Mutating a minibinder against an HTH DNA binding protein

The target is a helix-turn-helix (HTH) DNA binding protein, or possibly one domain of it.

Target sequence: MATDVNPAGYIETVPVRPHTDQQSRDAAAEEMRAEMARRKVGMNELARRIGKDPKWVQNRANGRTSITVEDIPLLAAGLGMSPQDLGHALVNQLPVIEL

Its site includes a strand from Ile11 to Pro15, a loop from Ser66 to Thr68, a largely nonpolar helical surface around Val69, Ile72 and Val91, and a tail ending at Leu99. The binder has 73 residues, with three strands and two helices.

Starting binder: QERRVLRLSLEEFDALIALVAEGVPPGMRAVLEGRRRKGSPTIRLEVRVADGRPPSDEAVRRARDEIERYAAR

Here is the predicted structure of the unmutated complex.
């Protein structure tokens, strides 16, 4: 029985869950701050390194704005990490769910 | 009040990161607003187009094809 191949299984339409969404933003933001702290890179310095406003960095580091996959290579460059290392650190903090 | 989520293996996630780092846009953004199922090899990431709207099925299919093509390198 074929259970692995489902084009719809690669993308889903799910209800918005505001509490869970904020948990995800907070978890990713906390890990971003932890990586910054390990490397002693403050928000103003990170912003300067990557050519962004300090507010852009603050919003992601405090969970006000979602971190996107597009942001990962830029943040990683400013932190001196490989994009994959940062990506794994961030997604490993996402909430574990039961369906 | 619905959203579109992309299910990716960690290998596919790595490919997506590499694709974006090389400057080849997938035609949509994947945000780290998702969850992992305990014991599952996949992650779920919300996807949006640049203006924040949900992507069309066609856009998702194209991005998926690019991710798979890149991962096969």
């Amino acid at each position: 029985m074929a259970t692995d191949v489902n084009p719809a299984g690669y993308i889903e339409t799910v209800p918005v869950r505001p509490h869970t969404d904020q948990q995800s933003r907070d978890a990713a933001a906390e890990e971003m701050r932890a990586e910054m702290a390990r490397r002693k890179v403050g928000m103003n310095e990170l912003a300067r390194r990557i050519g962004k406003d300090p507010k852009w960095v603050q919003n992601r580091a405090n969970g006000r704005t979602s971190i996107t996959v597009e942001d990962i290579p830029l943040l990683a460059a400013g932190l001196g990490m490989s994009p994959q290392d940062l990506g794994h650190a961030l997604v490993n903090q996402l909430p574990v769910i039961e369906l | 009040q619905e959203r579109r989520v992309l299910r990716l293996s960690l290998e596919e996630f790595d490919a997506l990161i590499a694709l974006v780092a090389e400057g080849v846009p997938p035609g949509m953004r994947a945000v780290l607003e998702g969850r992992r199922r305990k014991g599952s090899p996949t992650i779920r990431l919300e996807v949006r187009v640049a203006d924040g709207r949900p992507p069309s099925d066609e856009a998702v299919r194209r991005a998926r094809d690019e991710i798979e093509r890149y991962a096969a390198r």

All structures and outcomes here are computed, from predicted complexes judged at their interface, and none is measured. Each trial mutates the reference, the best binder up to that point, and is compared with it.

Can I order A30V, E33L and Y70R together without worrying about losing binding? Yes, predicted binding improves, and this becomes the reference. Binder Glu33 has a salt bridge to target Arg25 and a hydrogen bond to Ser66, but lies near the negative Asp21. Leucine gives up those bonds and rests against Asp21, plausibly relieving repulsion. Binder Val30 keeps alanine's backbone bond and packing with target Val69, while position 70, in the second helix, has no lasting contact either way. No single mutation can take the credit.

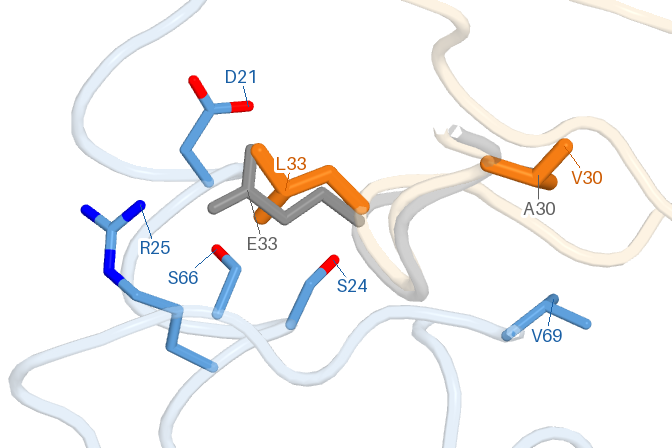
E33L and A30V near target Asp21, Arg25 and Val69, with old side chains gray, new ones orange and target residues blue. Dashes in these pictures mark polar contacts in a single prediction; some don't hold up in repeat predictions, and the text doesn't count them.

Is the variant with L32R, R36L and K38E worse at binding than the reference? Yes, it is predicted to be worse. Leu32, in the binder's second strand, pairs its backbone with target Ile67 and touches Leu90. Arginine trades this for a salt bridge to target Asp21, near the repelling Arg25. In the binder's following loop, Leu36 loses arginine's hydrogen bonds to the target's tail, and Glu38 loses lysine's salt bridge to target Glu98. Any of these losses could matter.

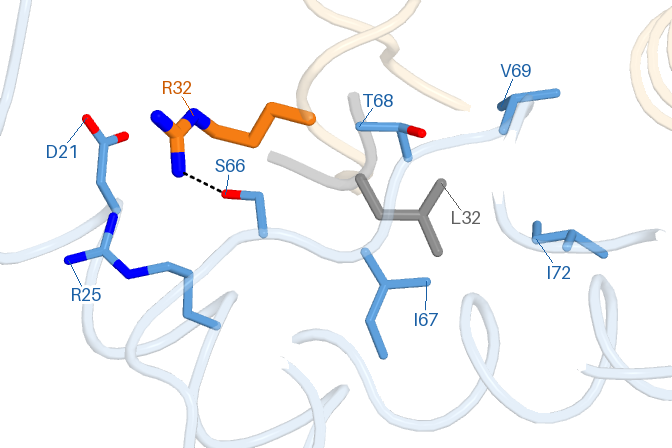
L32R with target Asp21, Arg25 and Ile67.

Would you expect R4P to loosen this binder's hold on the target? Yes, the modelled hold loosens. Arg4, in the binder's first strand, lies against target Ile11, which proline only grazes. Proline lacks a backbone NH and fits poorly within strands, which may explain why binder Arg7 also loses a hydrogen bond to target Gly9.

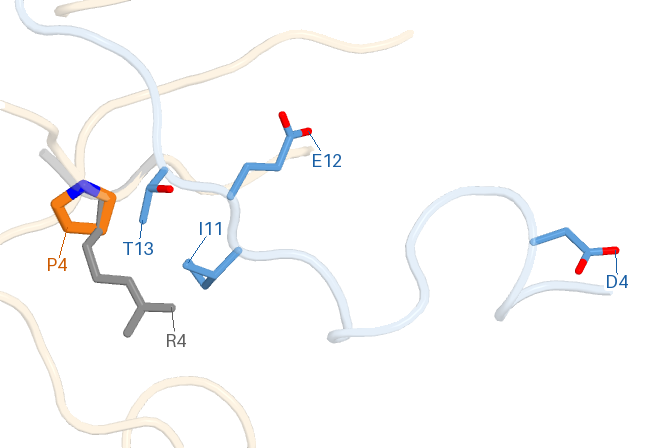
R4P beside target Ile11, Glu12 and Thr13.

Could you tell me whether I43V improves affinity for the target? No, predicted affinity is about steady, and Ile43 stays. Both side chains reach target Val91 from the binder's third strand, so isoleucine's extra carbon seems dispensable.

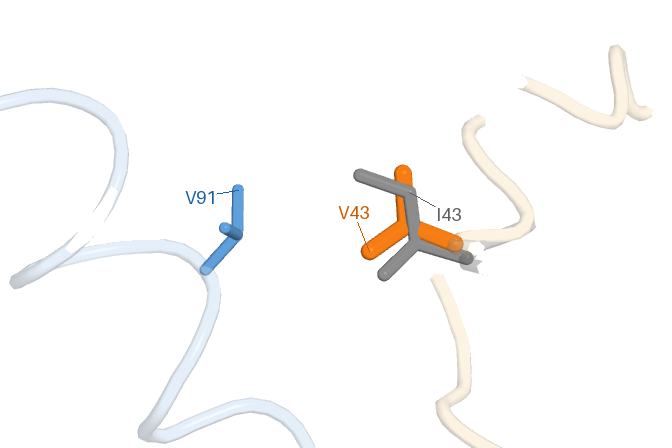
I43V next to target Val91.

How would Q1M, R37W and K38Y change the binder's engagement with the target? They weaken the predicted engagement. Binder Met1 keeps glutamine's contacts with target Val16. In the binder's loop, Trp37 meets target Val96 where arginine meets Leu99, and Tyr38 loses lysine's contacts with Val96, Ile97 and Glu98. The loop is the likelier cause, though neither of its mutations is tested alone.

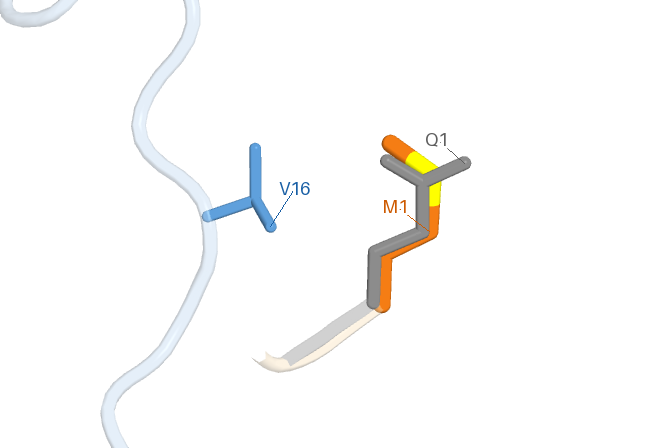
Q1M beside target Val16.

Can I safely order R4V, F13I and I17W in one design? No, predicted binding drops sharply, and the binder cannot be placed on the target with confidence. In the reference, binder Arg4 touches target Ile11. From the binder's first helix, Phe13 covers target Gly87, His88 and Val91, and Ile17 meets Ile72, Pro83 and Gln84. Shrinking one helix residue while enlarging the other may spoil the fit, but there are no reliable new contacts to check.

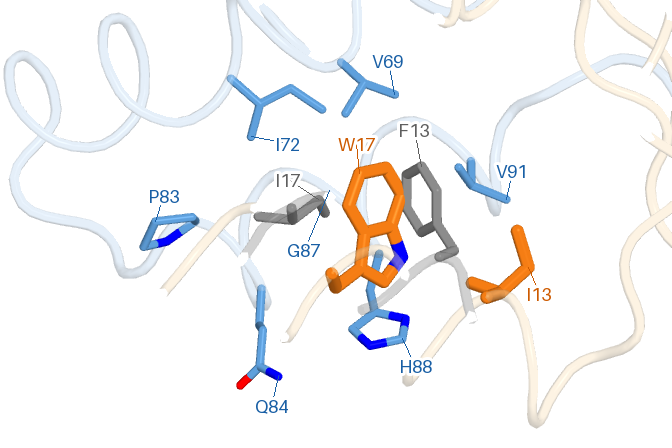
I17W and F13I with target Ile72, Pro83, Gly87 and Val91.

Does the L32Y variant bind worse than the reference? Yes, the prediction is worse. Binder Tyr32 merely brushes target Thr68, losing leucine's backbone bond to Ile67 and its packing with Ile67 and Leu90. Since arginine also loses these contacts, the spot appears to suit a compact nonpolar side chain.

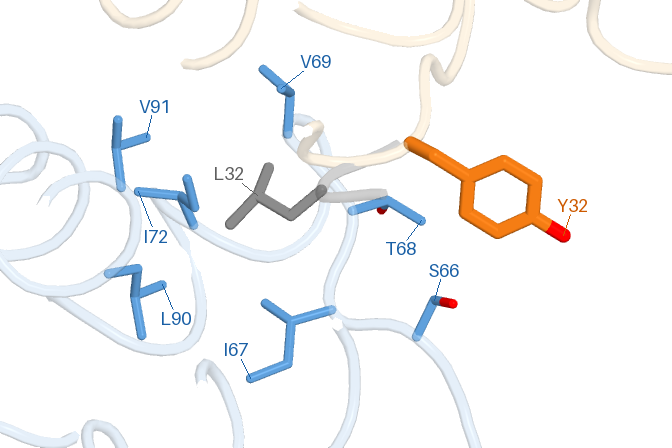
L32Y among target Ile67, Thr68 and Leu90.

Would you expect E2P to loosen the binder's hold? No, the computed hold is about the same, and Glu2 remains. Proline still touches target Thr13, although binder Gln1 loses its backbone bond to target Val16. The start of the strand seems to accept proline more readily than position 4 does.

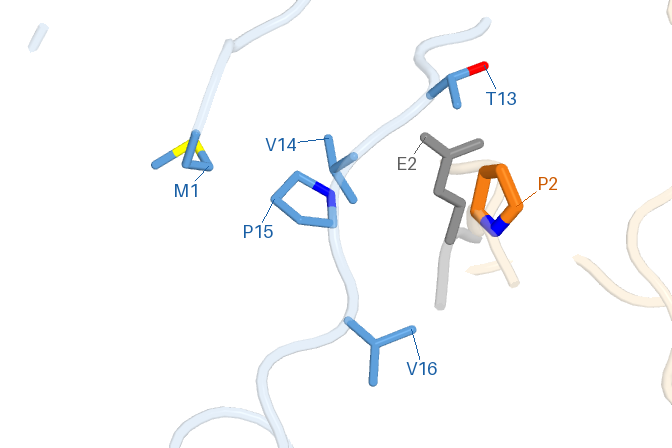
E2P alongside target Thr13 and Val16.

Can you say whether V30P, L33K and R35L together improve affinity? They do not, as predicted affinity falls. All three lie in the binder's second strand. Pro30 retains valine's contacts with target Val69, Lys33 turns a contact with Asp21 into a salt bridge, and Leu35 adds Leu99 to arginine's contacts with Thr20 and Ile97. Binder Lys38 does lose its backbone bond to target Ile97, but the contacts give no clear explanation.

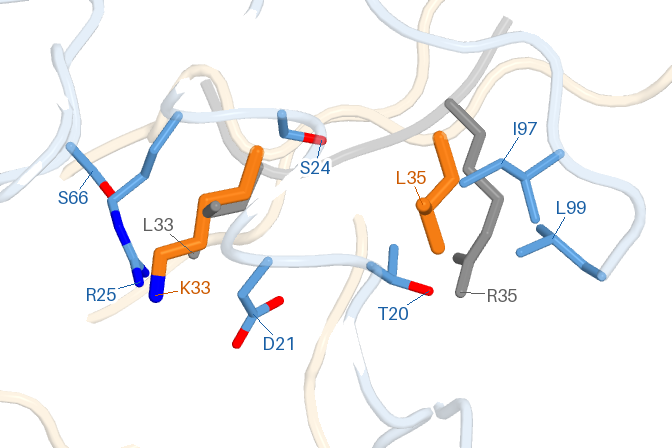
R35L and L33K near target Thr20, Asp21, Ile97 and Leu99.

How would I17E change engagement with the target? It weakens the modelled engagement. Binder Ile17 nestles against target Ile72, Pro83 and Gln84, whereas glutamate only skims them. A charge is probably costly on this mostly nonpolar patch, where it would shed water without finding a partner.

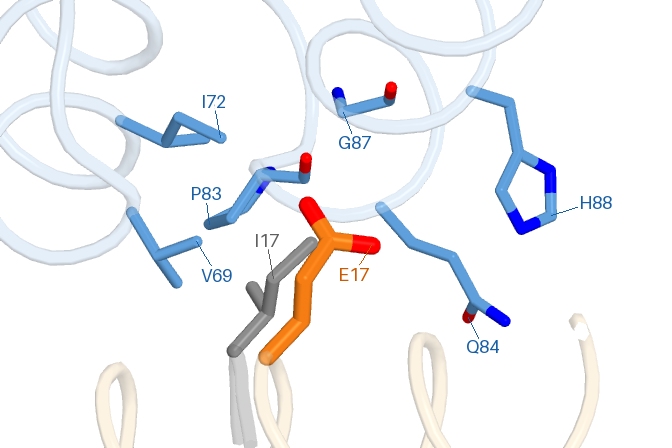
I17E facing target Ile72, Pro83 and Gln84.

Can I order V31T without fear of losing binding? Yes, binding is predicted to improve, and Thr31 enters the reference. Valine, in the binder's second strand, hardly reaches target Ser66 and Thr68, while threonine sits against both. It keeps valine's strand-friendly branching and adds a hydroxyl, which plausibly suits these polar neighbors. Binder Leu32 also gains target Leu94 but loses its packing with Ile67.

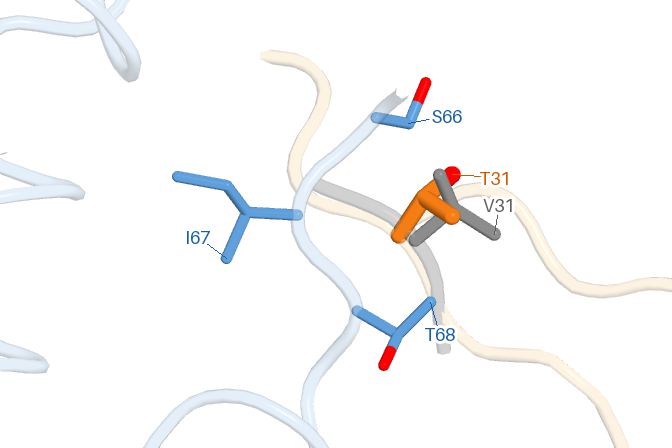
V31T beside target Ser66, Ile67 and Thr68.

Is the L16H variant a poorer binder than the reference? Yes, far poorer in the prediction. Histidine, in the binder's first helix, still touches target Val69 as leucine does, but binder Val20 loses its own contact with that residue. A flat, polar ring may match this nonpolar spot badly, although the contacts change little for so large a drop.

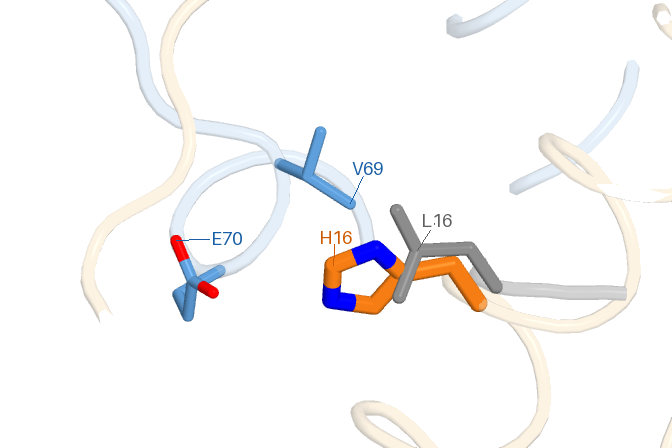
L16H near target Val69 and Glu70.

Would you expect E12Q to loosen the hold on the target? No, the predicted hold is essentially unchanged, and the binder keeps its Glu12. Neither side chain at this first-helix position makes lasting contact with the target, so removing the charge presumably matters little.

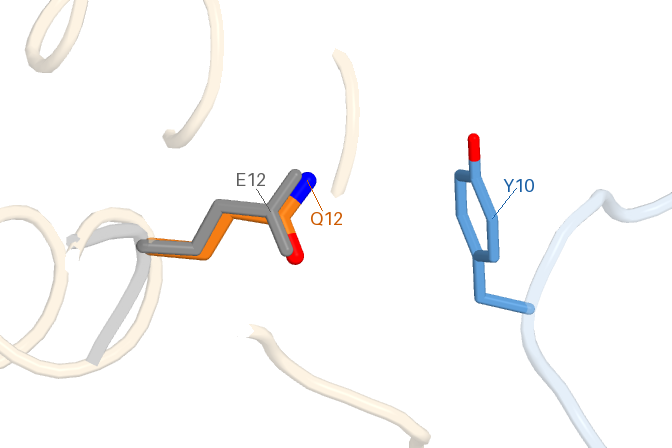
The binder's E12Q with target Tyr10.

Could you tell me whether V5I improves affinity? Yes, computed affinity rises, and the reference now carries Ile5. Like valine, it pairs the backbone of the binder's first strand with target Glu12, and it adds packing against Glu12 and Leu99. One more carbon seems to bridge the target's strand and tail while preserving a branched shape.

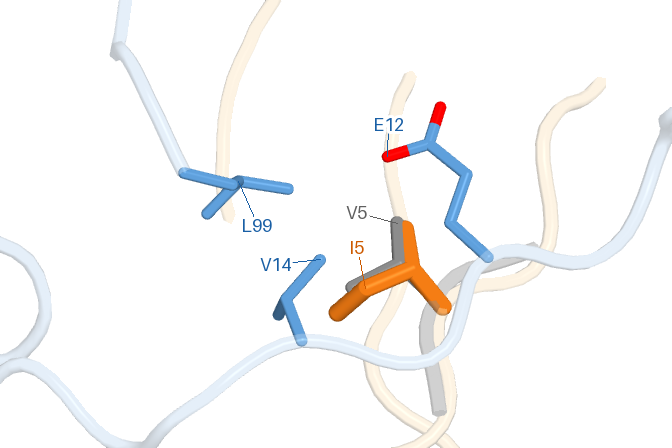
V5I with target Glu12, Val14 and Leu99.

How would R7Q, L32I and R44K alter the binder's engagement? Predicted engagement weakens. Binder Gln7 keeps the backbone pairing with target Tyr10 but loses arginine's salt bridge to Glu12 and hydrogen bond to Gly9. Lys44, in the binder's third strand, preserves its own bridge to target Glu12 but loses arginine's contacts with Ile97 and Leu99. Binder Ile32 stays among nonpolar target residues, trading Leu94 for Ile67 and Val91. Losing the arginines is a plausible cause, though nothing isolates it.

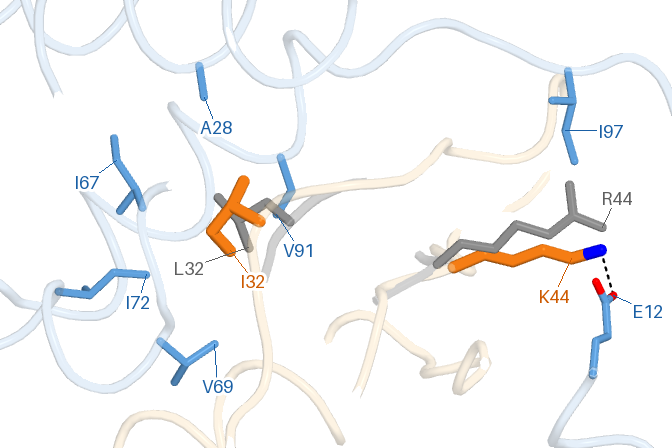
L32I and R44K with target Glu12, Ile67, Ile72 and Ile97.

Can I order I5F without worrying about binding? Yes, predicted binding holds about steady, so Ile5 stays. Phenylalanine keeps the backbone bond to target Glu12 and leans on Val14 instead of Glu12 and Leu99. The position apparently has room for different large nonpolar side chains.

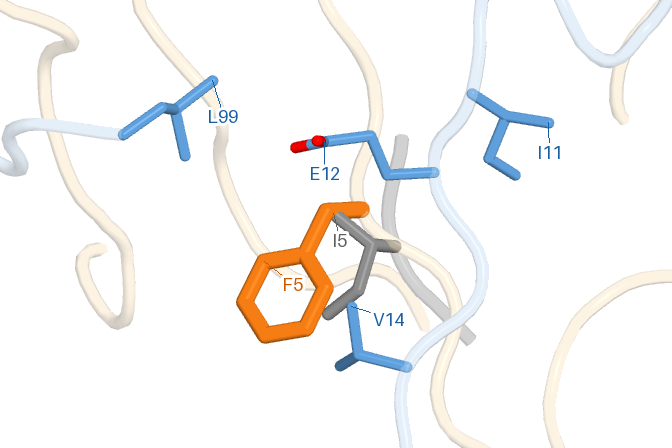
I5F near target Glu12, Val14 and Leu99.

Is the variant with L16H, I43V and V60M worse at binding than the reference? Yes, it is modelled as worse. Each binder position keeps its target partner: His16 has Val69, Val43 has Val91, and Met60, in the second helix, has Ile11. His16 is the natural suspect, since on earlier references it is harmful alone while I43V is neutral. The contacts do not show why this drop is smaller than with L16H alone.

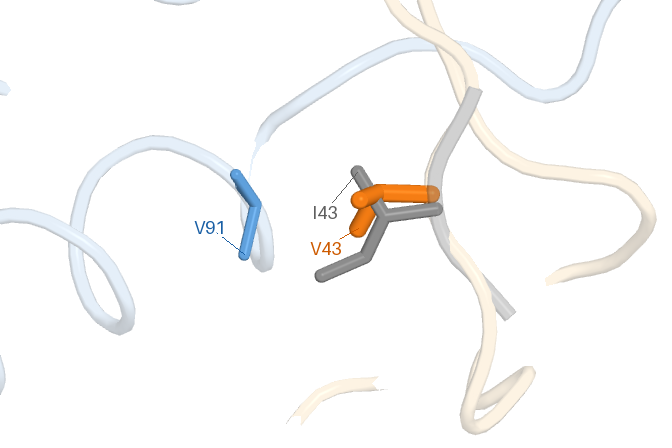
I43V against target Val91.

Would you expect Q1H, L16V and R35L to loosen the binder's hold? Yes, the predicted hold loosens greatly. Binder His1 adds a backbone bond to target Val16, and the binder's own Val16 still touches target Val69. Binder Leu35 rests against target Thr20 and Ile97 but loses arginine's hydrogen bond to Asn92 and backbone pairing with Pro95 and Ile97. A looser grip on the tail may contribute, together with the smaller side chain at position 16.

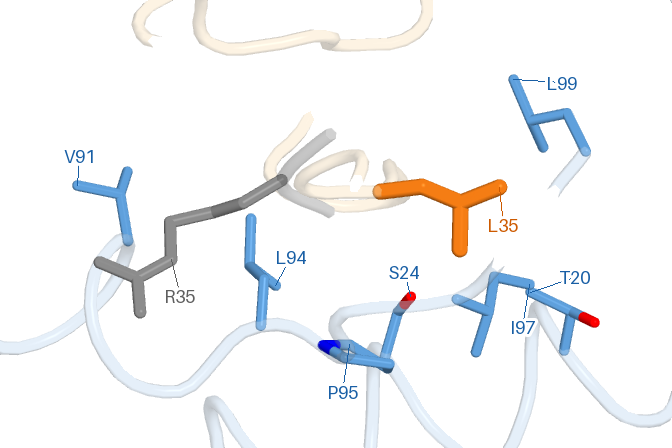
R35L among target Thr20, Pro95 and Ile97.

Can you say whether L16V alone improves affinity? It does not, as predicted affinity drops. Valine still meets target Val69, but it is shorter than leucine and less comfortable in a helix. Taken with the histidine results, this suggests that the position needs leucine's shape as well as its nonpolar character. The drop is smaller than in the previous trial, so Q1H, R35L or both probably add to the loss there.

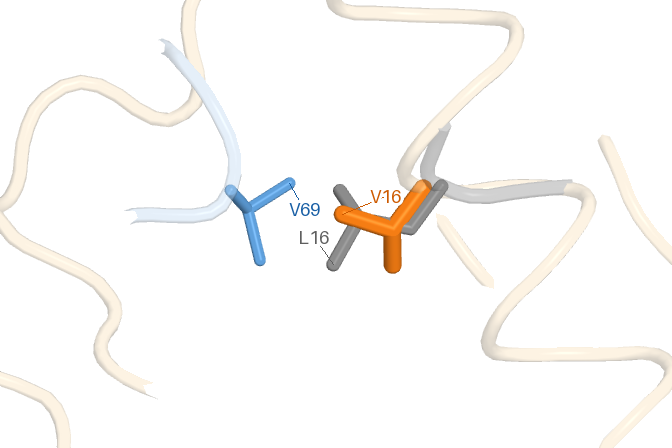
L16V next to target Val69.

The best design overall carries V5I, A30V, V31T, E33L and Y70R. It is predicted to bind far better than the start, and its interface is modelled with confidence.

Final binder: QERRILRLSLEEFDALIALVAEGVPPGMRVTLLGRRRKGSPTIRLEVRVADGRPPSDEAVRRARDEIERRAAR

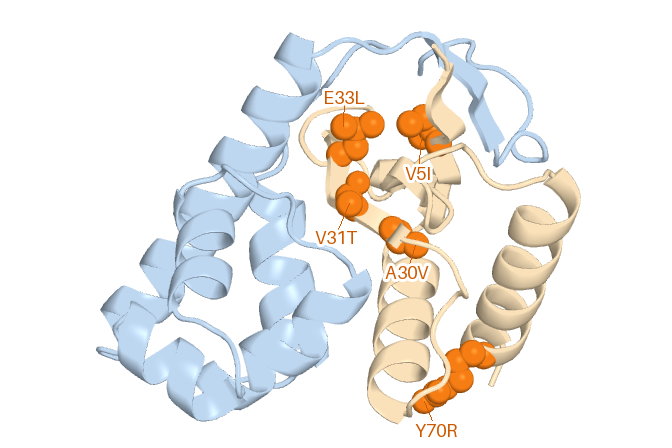
The final complex, with the target pale blue, the binder pale orange and side chains that differ from the start as orange spheres.

Along the target's strand, the predictions favor backbone pairing through binder positions 3, 5 and 7, with isoleucine or phenylalanine at 5. Binder Arg7 and Arg44 both form salt bridges to target Glu12 and seem worth keeping.

On the target's helical surface, they favor well-fitted nonpolar side chains: binder Leu16 against Val69, Ile17 against Ile72 and Pro83, Leu32 near Leu90, and isoleucine or valine at 43 against Val91. Binder Phe13 also covers target Val91, though it is never varied alone. Toward target Ser66 and Thr68, the small, polar Thr31 is preferred to valine. Binder Val30 and Leu33 are supported only as part of a group, and Arg35 and the loop after it are best left free to bond with the target's tail.

The predictions argue against proline at binder position 4, histidine or valine at 16, glutamate at 17 and tyrosine at 32. They also give no reason to trade nonpolar packing for a salt bridge to target Asp21, since both variants that do so, each carrying other mutations, fare worse.